# Side-chain swaps in an antibody Fv designed against an IPExxxVDY family protein

The target was an IPExxxVDY family protein from Bacteroidota, and the sequence used may represent a single domain. The site consisted mainly of loops and strands, with many acidic side chains lying among aromatic and aliphatic ones.

Target sequence: MSKIVLSLEEDYDFVLIGISCHTKDYRLCWELNKILAVDLIRAENLEISKKNIVSSFSFYEFIDDANYIEYYLISNRGNSGYLVPEQKTMDFFLMIKGNISDNHTKNCIAKINSLSLVLTSFNVNPNQLKSKQNLLF

Starting Fv: VH: EVQLVQSGAEVKKPGESLKISCKGSGYTYRHPVFGWVRQMPGKGLEWMGIIRIYSGRTRYSPSFQGQVTISADKSITTAYLQWSSLKASDTAMYYCARENWLINLPLAYWGQGTLVTVSS VL: DIVMTQTPLSSPVTLGQPASISCRSSQSLYIDENNNFVSWLQQRPGQPPRLLIYKASNRASGVPDRFSGSGAGTDFTLKISRVEAEDVGVYYCMQNYKFPDTFGGGTKVEIK

The predicted pose of the binder on its target:
Amino acid sequence: MSKIVLSLEEDYDFVLIGISCHTKDYRLCWELNKILAVDLIRAENLEISKKNIVSSFSFYEFIDDANYIEYYLISNRGNSGYLVPEQKTMDFFLMIKGNISDNHTKNCIAKINSLSLVLTSFNVNPNQLKSKQNLLF
Amino acid sequence: EVQLVQSGAEVKKPGESLKISCKGSGYTYRHPVFGWVRQMPGKGLEWMGIIRIYSGRTRYSPSFQGQVTISADKSITTAYLQWSSLKASDTAMYYCARENWLINLPLAYWGQGTLVTVSS
Amino acid sequence: DIVMTQTPLSSPVTLGQPASISCRSSQSLYIDENNNFVSWLQQRPGQPPRLLIYKASNRASGVPDRFSGSGAGTDFTLKISRVEAEDVGVYYCMQNYKFPDTFGGGTKVEIK
């Protein structure tokens, strides 16, 4: 039975950066760790059940409880479709939850865009996404 | 909707052990973080610590480090607060709360509280 | 730990009149202009706390617009524009800037 979820606008108050990157997830992860000075580590895949179909997406995380910041790198393409189908040109999402400034977000995007393997990256407003509930993990 | 349901009130004697619970229901994020807050009679709120339900990773406020044990059972989305030897000064209301530090909603969801009374 | 100092300790208010509660942190909670990590909680008699305001000025879902928060850096204020009988209780500021979360000592709002 599908989970029926009610969500609030404030549940989506996180930073979401779309990344167009023609490479493997682990290569992007390594570059992100280096340029952002974080430690994303592979975790169990994110699984989304919709209409009795389970889609699985690669998933990396770095959790800094002391500073109340969490980083997640998630593939947009899974084995059975997209995490965010309305954003098919994005290959990955970097999600940042917690105590992060708008200036820090701008700097992260600039750093990501400086990577030779990244075609483009930009901030995505999660509240404007049709598939936004897939991002509540 | 997310709900936090705590175990019932407890009356205990000094030196006894105790374990109280907080069960989350509704949808659950991949990394739910539950926290425990103490409120001594007529006093303010005191943050005790947090647990990430899925990983079991804990962090304690310094004044509670070594005083209590926070644990979880991820299969039933339940956090626990445990004393090995209760003191009369542990008499308080204990709240669980769902921590959501998504820069936005710290302690947005609260349990009903568990009153713990420790007296001879 | 970041110390949150709350004033006044008690705020008796005539029904329908405004109330104002101040909170000062021992260090800046400023990240940027839109990100000050102070929250305000309401605890009605015999009830668990309830989130009113987050990030200094944003009302939580379902909170009446008579509640407003302001401030930046180290100085924060909760205002109730017209106190109603249901607003009686204790109000706490809280920082969620650095672990561990810490609370102010509370301000009791009561009808005189």

All structures and outcomes described here were computed predictions, plausible but untested by experiment. Residues are numbered sequentially along each chain, without an antibody numbering scheme. Each variant was made from and compared with the current lead, initially the starting Fv.

## 1. Swaps in CDR-H1, CDR-L1 and the framework

The variant with heavy-chain Arg30Leu and light-chain Asp32Gln and Tyr54Gln was predicted to bind about as well as the current lead, and was not kept. Heavy-chain Leu30 rested against target Leu136, whereas the arginine had only grazed the target. Light-chain Gln32 removed a like charge beside target Asp102 while preserving the hydrogen bond to its backbone, and light-chain Gln54 exchanged packing against target Glu10 for a hydrogen bond.

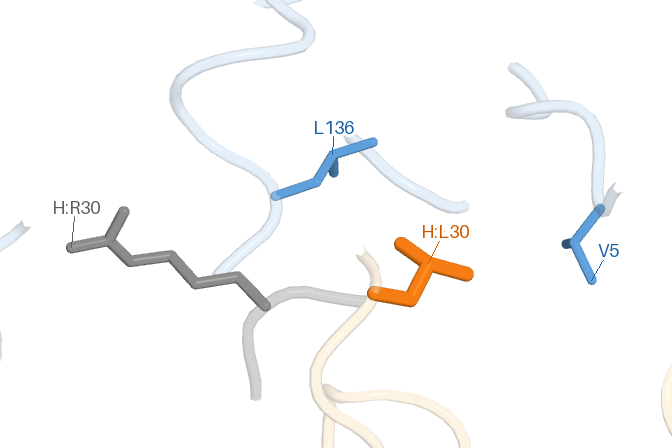
Heavy-chain Arg30Leu near target Val5 and Leu136, with the old binder laid onto the new pose, the old side chain gray, the new one orange and target residues blue. These views use one predicted model apiece and draw its polar contacts as dashes; the discussion ignores those that don't recur across predictions.

## 2. Swaps in CDR-H2, CDR-H3 and CDR-L3

Here heavy-chain Arg52Ser and Tyr109Asn, with light-chain Tyr97Lys, lowered predicted binding, and the lead stood. Heavy-chain Arg52 had lain against target Ile63 and formed salt bridges with target Asp65 and Glu70. Heavy-chain Tyr109 had brushed target Leu8, and the light-chain Tyr97 backbone had hydrogen-bonded to target Asn99. Serine lacks arginine's reach and charge, a plausible cost, but the variant could not be placed reliably on the target, leaving the cause uncertain.

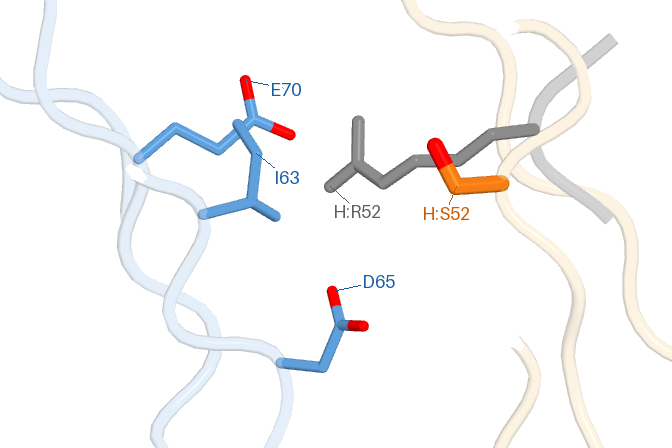
Heavy-chain Arg52Ser with target Ile63, Asp65 and Glu70.

## 3. Swaps in CDR-L1 and CDR-L2

For light-chain Asp32Ser and Ser61Tyr, expected binding was on par with the current lead, which was retained. Light-chain Ser32 still touched target Ser101 but shed both the like-charge contact and the hydrogen bond at target Asp102, changes that may have cancelled. Light-chain Tyr61 found no stable partner, where serine had skimmed target Glu10.

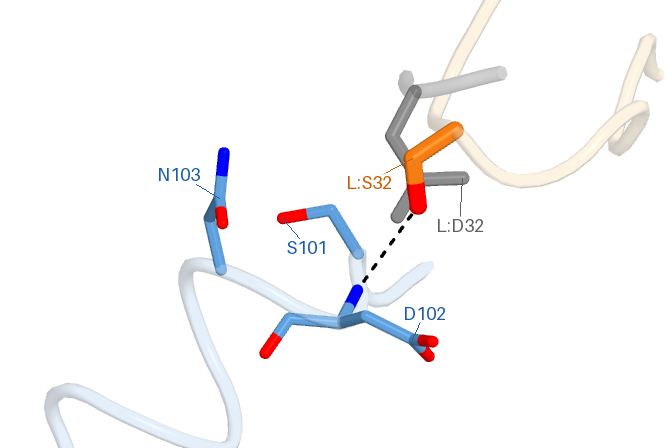
Light-chain Asp32Ser with target Ser101, Asp102 and Asn103.

## 4. Tyrosines in CDR-H2 and CDR-L2

On balance, heavy-chain Arg52Tyr with light-chain Ala60Tyr left predicted binding essentially unaffected, and neither was adopted. Heavy-chain Tyr52 lay against target Ile63 and Asp65 without the arginine's salt bridges. However, heavy-chain Arg57 now paired with target Asp65, and light-chain Tyr60 reached target Leu8 and Glu10, which alanine had not. These gains may have offset the lost charge.

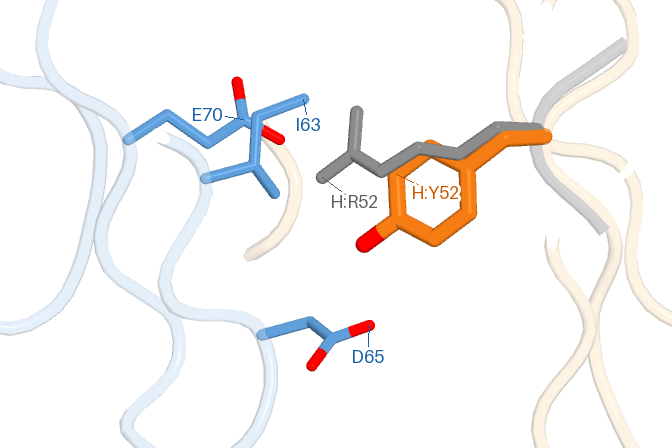
Heavy-chain Arg52Tyr with target Ile63, Asp65 and Glu70.

## 5. Phenylalanine in CDR-L2

Modelled binding strength for light-chain Ser61Phe seemed level with that of the current lead, which remained. The serine's marginal contact with target Glu10 disappeared, as did a hydrogen bond from light-chain Lys98 to target Asn67. Like tyrosine before it, the phenylalanine found no lasting contact.

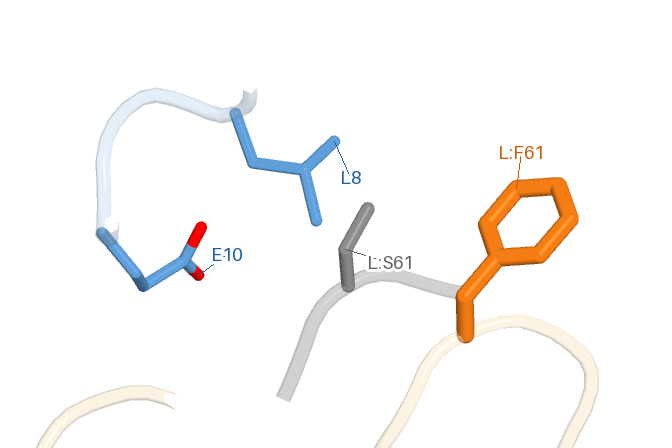
Light-chain Ser61Phe with target Leu8 and Glu10.

## 6. Leucine in CDR-H3

Against the current lead, heavy-chain Asn104Leu was predicted to bind about the same, and was set aside. The asparagine had hydrogen-bonded to the backbone of target Glu10 and touched target Asp13. Leucine instead settled against target Tyr68 and Gly98, apparently trading polar contact for packing of similar worth.

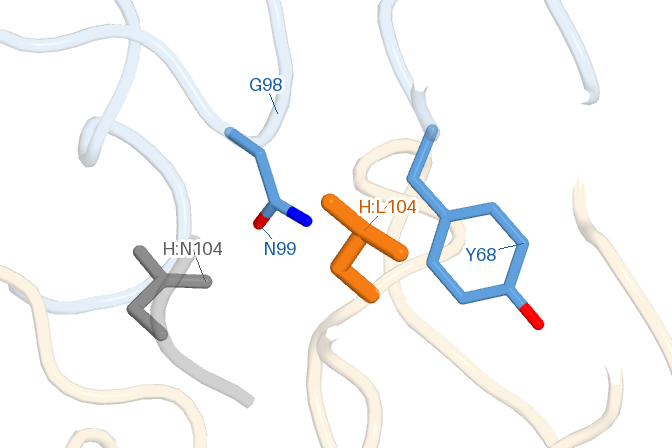
Heavy-chain Asn104Leu with target Tyr68, Gly98 and Asn99, the old binder laid onto the new pose.

## 7. Nonpolar swaps in CDR-H1 and CDR-H2

Here heavy-chain Tyr27Phe, Tyr29Leu and Arg52Phe kept computed binding roughly steady, leaving the lead unchanged. Heavy-chain position 27 lost a faint contact with target Leu6, and heavy-chain position 29 lost its hydrogen bond to target Asp11 and its packing against target Leu136. Heavy-chain Phe52, unable to form salt bridges, scarcely reached target Asp65. The pose shifted, and heavy-chain Arg30 and Arg57 paired with target Glu61 and Asp65 respectively, again suggesting compensation by other arginines.

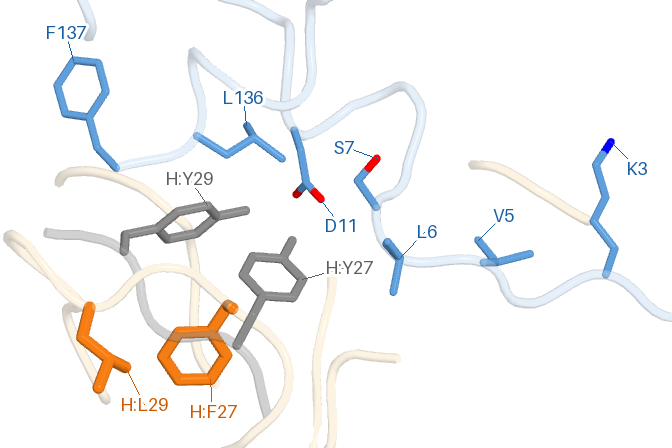
Heavy-chain Tyr29Leu and Tyr27Phe with target residues including Leu6, Asp11 and Leu136.

## 8. Arginine in CDR-L3

For light-chain Phe99Arg, binding was expected to be far stronger than the current lead's, and this variant became the lead. The phenylalanine had rested against target Ala66 and Tyr68. Arginine preserved the Tyr68 packing and the backbone hydrogen bond with target Ala66, while adding a salt bridge to target Asp65 and a hydrogen bond to its backbone. It probably suited the position because its aliphatic stem could pack while its charged tip engaged the acid. The pose also shifted, bringing heavy-chain Trp101 into contact with target Met95 and Lys97.

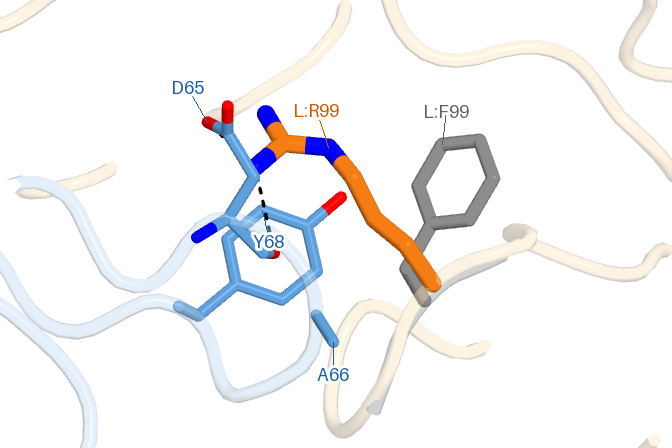
Light-chain Phe99Arg with target Asp65, Ala66 and Tyr68.

## 9. Swaps across the heavy-chain CDRs

The net result of heavy-chain Tyr27Phe, Ile53Pro and Leu102Val was improved predicted binding, and all were carried forward. Heavy-chain Phe27 lost the tyrosine's contact with target Ile4, and heavy-chain position 53 had no stable contact before or after. Heavy-chain Val102 retained packing against target Tyr12 and a backbone hydrogen bond with target Asp13, but no longer reached target Leu136. These contacts did not explain the gain. Proline and valine restrict the backbone and might have steadied the loops, although no swap was tested alone.

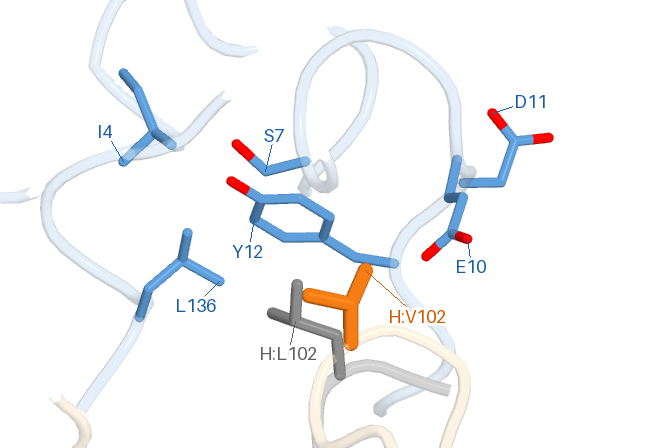
Heavy-chain Leu102Val with target residues including Glu10, Tyr12 and Leu136.

## 10. Leucine in CDR-H2

Modelled binding strength for heavy-chain Tyr54Leu seemed lower than for the current lead, so tyrosine was retained. It had both lain against and hydrogen-bonded to target Glu44, whereas leucine made no stable contact. The shorter side chain, lacking a hydroxyl, probably had little to offer this carboxylate.

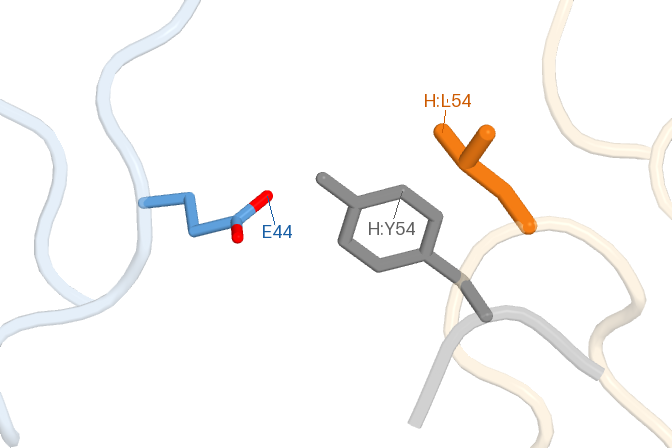
Heavy-chain Tyr54Leu with target Glu44.

## 11. Swaps in CDR-H1 and CDR-L3

The variant with heavy-chain Arg30Gln and light-chain Asn96Phe and Tyr97Thr was predicted to bind more weakly than the current lead, and was dropped. In this lead, heavy-chain Arg30 hydrogen-bonded to the backbones of target Glu44, Asn45 and Phe137 and lay against target Glu44, Phe59 and Phe137. Glutamine engaged only target Leu136 and Phe137. Both light-chain positions kept their backbone hydrogen bonds to target Asn99, making loss of the arginine the likeliest, though unproven, cause.

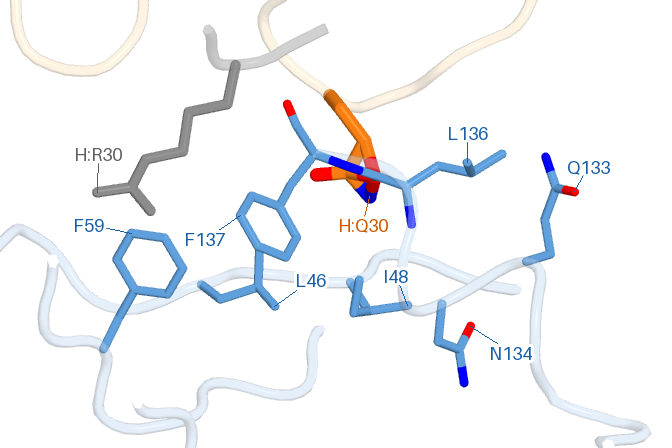
Heavy-chain Arg30Gln with target residues including Phe59, Leu136 and Phe137.

## 12. Swaps in CDR-H3 and CDR-L3

Here heavy-chain Trp101Tyr with light-chain Arg99Ile greatly lowered predicted binding, and the lead stood. The broad indole of heavy-chain Trp101 had contacted target Met95, Lys97, Leu136 and Phe137, while the smaller tyrosine only grazed target Lys97. Light-chain Ile99 still met target Tyr68 but lost the polar contacts with target Asp65 and Ala66. The pose shifted, and either swap could have contributed to the decline.

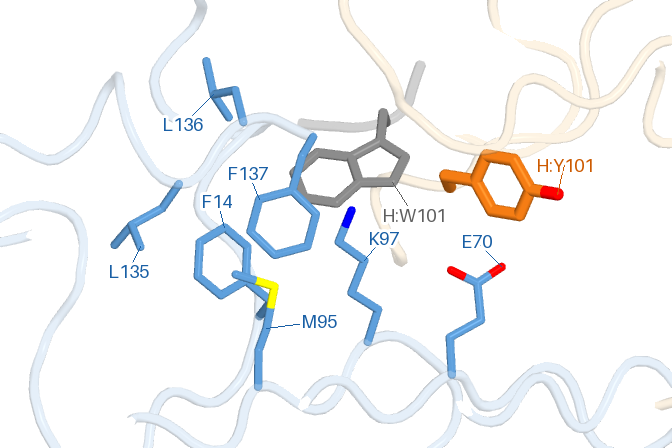
Heavy-chain Trp101Tyr with target residues including Met95, Lys97, Leu136 and Phe137.

## 13. Lysine in CDR-H2 and tyrosine in CDR-L3

For heavy-chain Arg52Lys with light-chain Arg99Tyr, expected binding was far weaker than the current lead's, and neither was kept. In a shifted pose, heavy-chain Lys52 held the salt bridge with target Glu70 but lost target Asp65 and Ile63. Light-chain Tyr99 retained only packing against target Tyr68. Both positions had thus released target Asp65, a plausible source of the large loss.

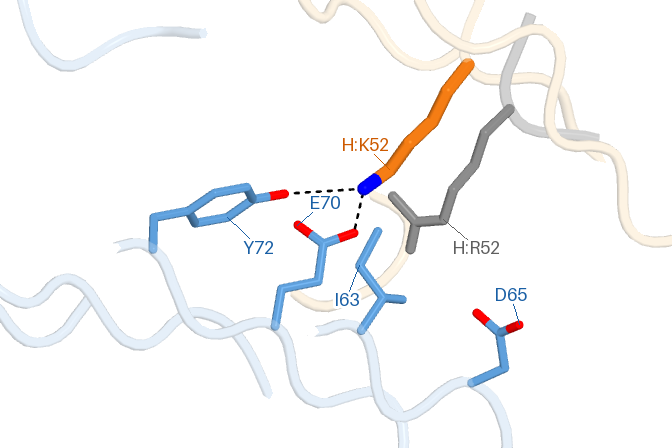
Heavy-chain Arg52Lys with target Ile63, Asp65, Glu70 and Tyr72.

## 14. Swaps in CDR-H2 and phenylalanine in CDR-L3

Taken together, heavy-chain Ser55Tyr and Arg57Lys with light-chain Arg99Phe gave much poorer computed binding, and were discarded. Heavy-chain Tyr55 gained contacts with target Glu61 and Ile63, while heavy-chain Lys57 lost only marginal ones. Light-chain Phe99 contacted target Ala66 and Tyr68 but gave up target Asp65, and the pose shifted. Since this reversed the swap isolated in variant 8, it probably accounted for much of the loss.

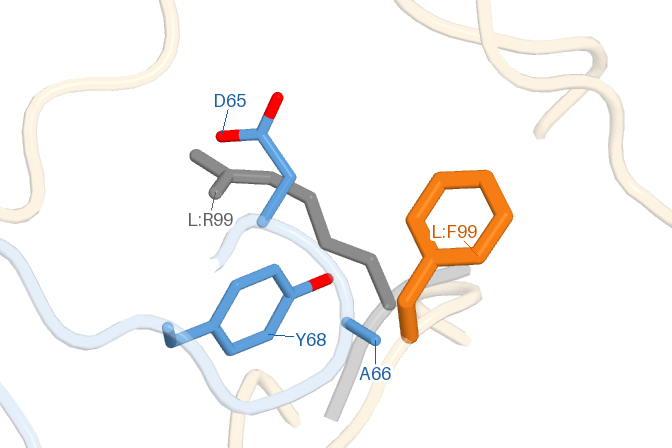
Light-chain Arg99Phe with target Asp65, Ala66 and Tyr68.

## 15. Swaps in CDR-H1 and CDR-H3

Predicted binding strength for heavy-chain Pro32Ala with Leu105His seemed higher than for the current lead, and this variant replaced it. Neither position held a stable target contact before or after, so direct contacts offered no explanation. Elsewhere, light-chain Arg99 gained a hydrogen bond to target Tyr68 and heavy-chain His31 lost one to target Glu61, suggesting an indirect adjustment of the loops.

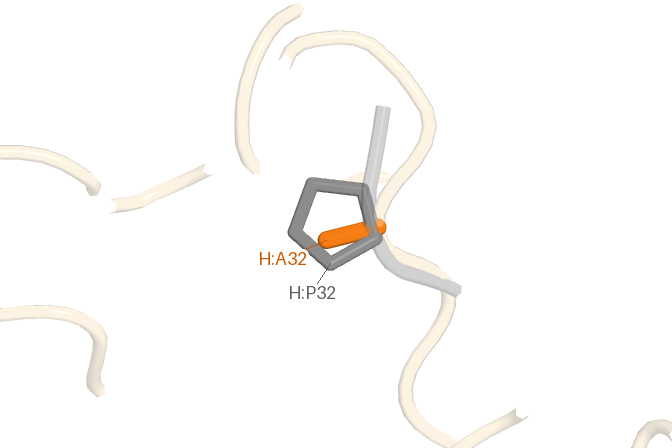
Heavy-chain Pro32Ala, with no target residue close enough to be drawn.

## 16. The arginines of CDR-H2

Against the current lead, the variant with heavy-chain Arg52Phe, Arg57Ile and Arg59His was predicted to bind more weakly, and was not adopted. Packing around target Ile63, Asp65 and Ala66 persisted, and heavy-chain His59 added a hydrogen bond to target Asp65. However, the loop's salt bridges to target Asp65 and Glu70 disappeared. Heavy-chain Phe52 had been tolerated in variant 7, where heavy-chain Arg57 remained, so removing the arginines together probably left this loop unable to compensate.

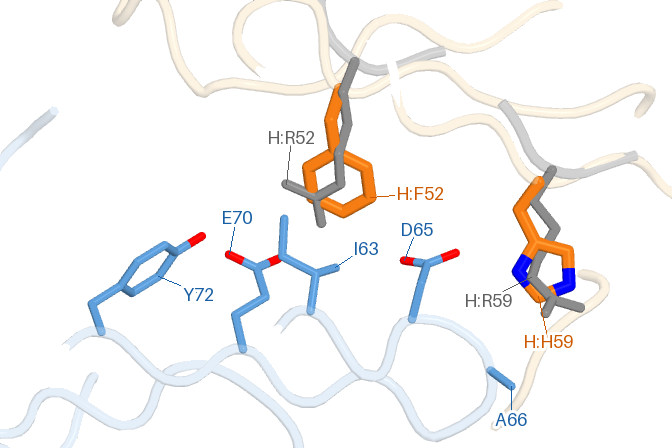
Heavy-chain Arg52Phe and Arg59His with target Ile63, Asp65, Ala66, Glu70 and Tyr72.

## The final design and the target's preferences

Variant 15 was the best overall, with far stronger predicted binding than the starting Fv. It carried light-chain Phe99Arg and heavy-chain Tyr27Phe, Pro32Ala, Ile53Pro, Leu102Val and Leu105His.

Final Fv: VH: EVQLVQSGAEVKKPGESLKISCKGSGFTYRHAVFGWVRQMPGKGLEWMGIIRPYSGRTRYSPSFQGQVTISADKSITTAYLQWSSLKASDTAMYYCARENWVINHPLAYWGQGTLVTVSS VL: DIVMTQTPLSSPVTLGQPASISCRSSQSLYIDENNNFVSWLQQRPGQPPRLLIYKASNRASGVPDRFSGSGAGTDFTLKISRVEAEDVGVYYCMQNYKRPDTFGGGTKVEIK

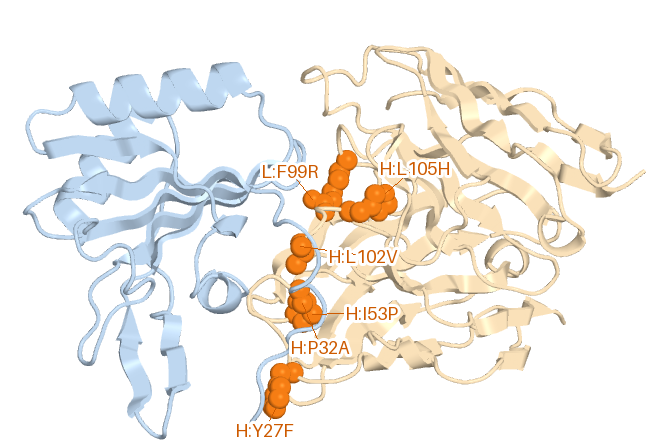
The final complex, with the target pale blue, the binder pale orange and side chains differing from the start as orange spheres.

Above all, the predictions favored long, positively charged side chains around target Asp65 and Glu70. Arginine at light-chain position 99 had the clearest support, accompanied by heavy-chain Arg52 and Arg57. They also favored heavy-chain Tyr54 as a hydrogen-bonding partner for target Glu44. Less directly, combined swaps supported heavy-chain Arg30, spanning target Glu44 and Phe137, and the large ring of heavy-chain Trp101 against the largely hydrophobic patch of target Phe14, Met95, Lys97, Leu135 and Leu136. Backbone hydrogen bonds from heavy-chain position 102 to target Asp13, and from light-chain positions 96 and 97 to target Asn99, survived changes of side chain.

The predictions disfavored neutral replacements for light-chain Arg99, stripping CDR-H2 of its positive charge, and smaller side chains at heavy-chain positions 30, 54 and 101 once these were well engaged. Aromatic bulk at light-chain position 61 brought no benefit. The favored binder met the target's acids with arginines, covered its hydrophobic patch with tryptophan, and kept both features as the surrounding loop residues changed.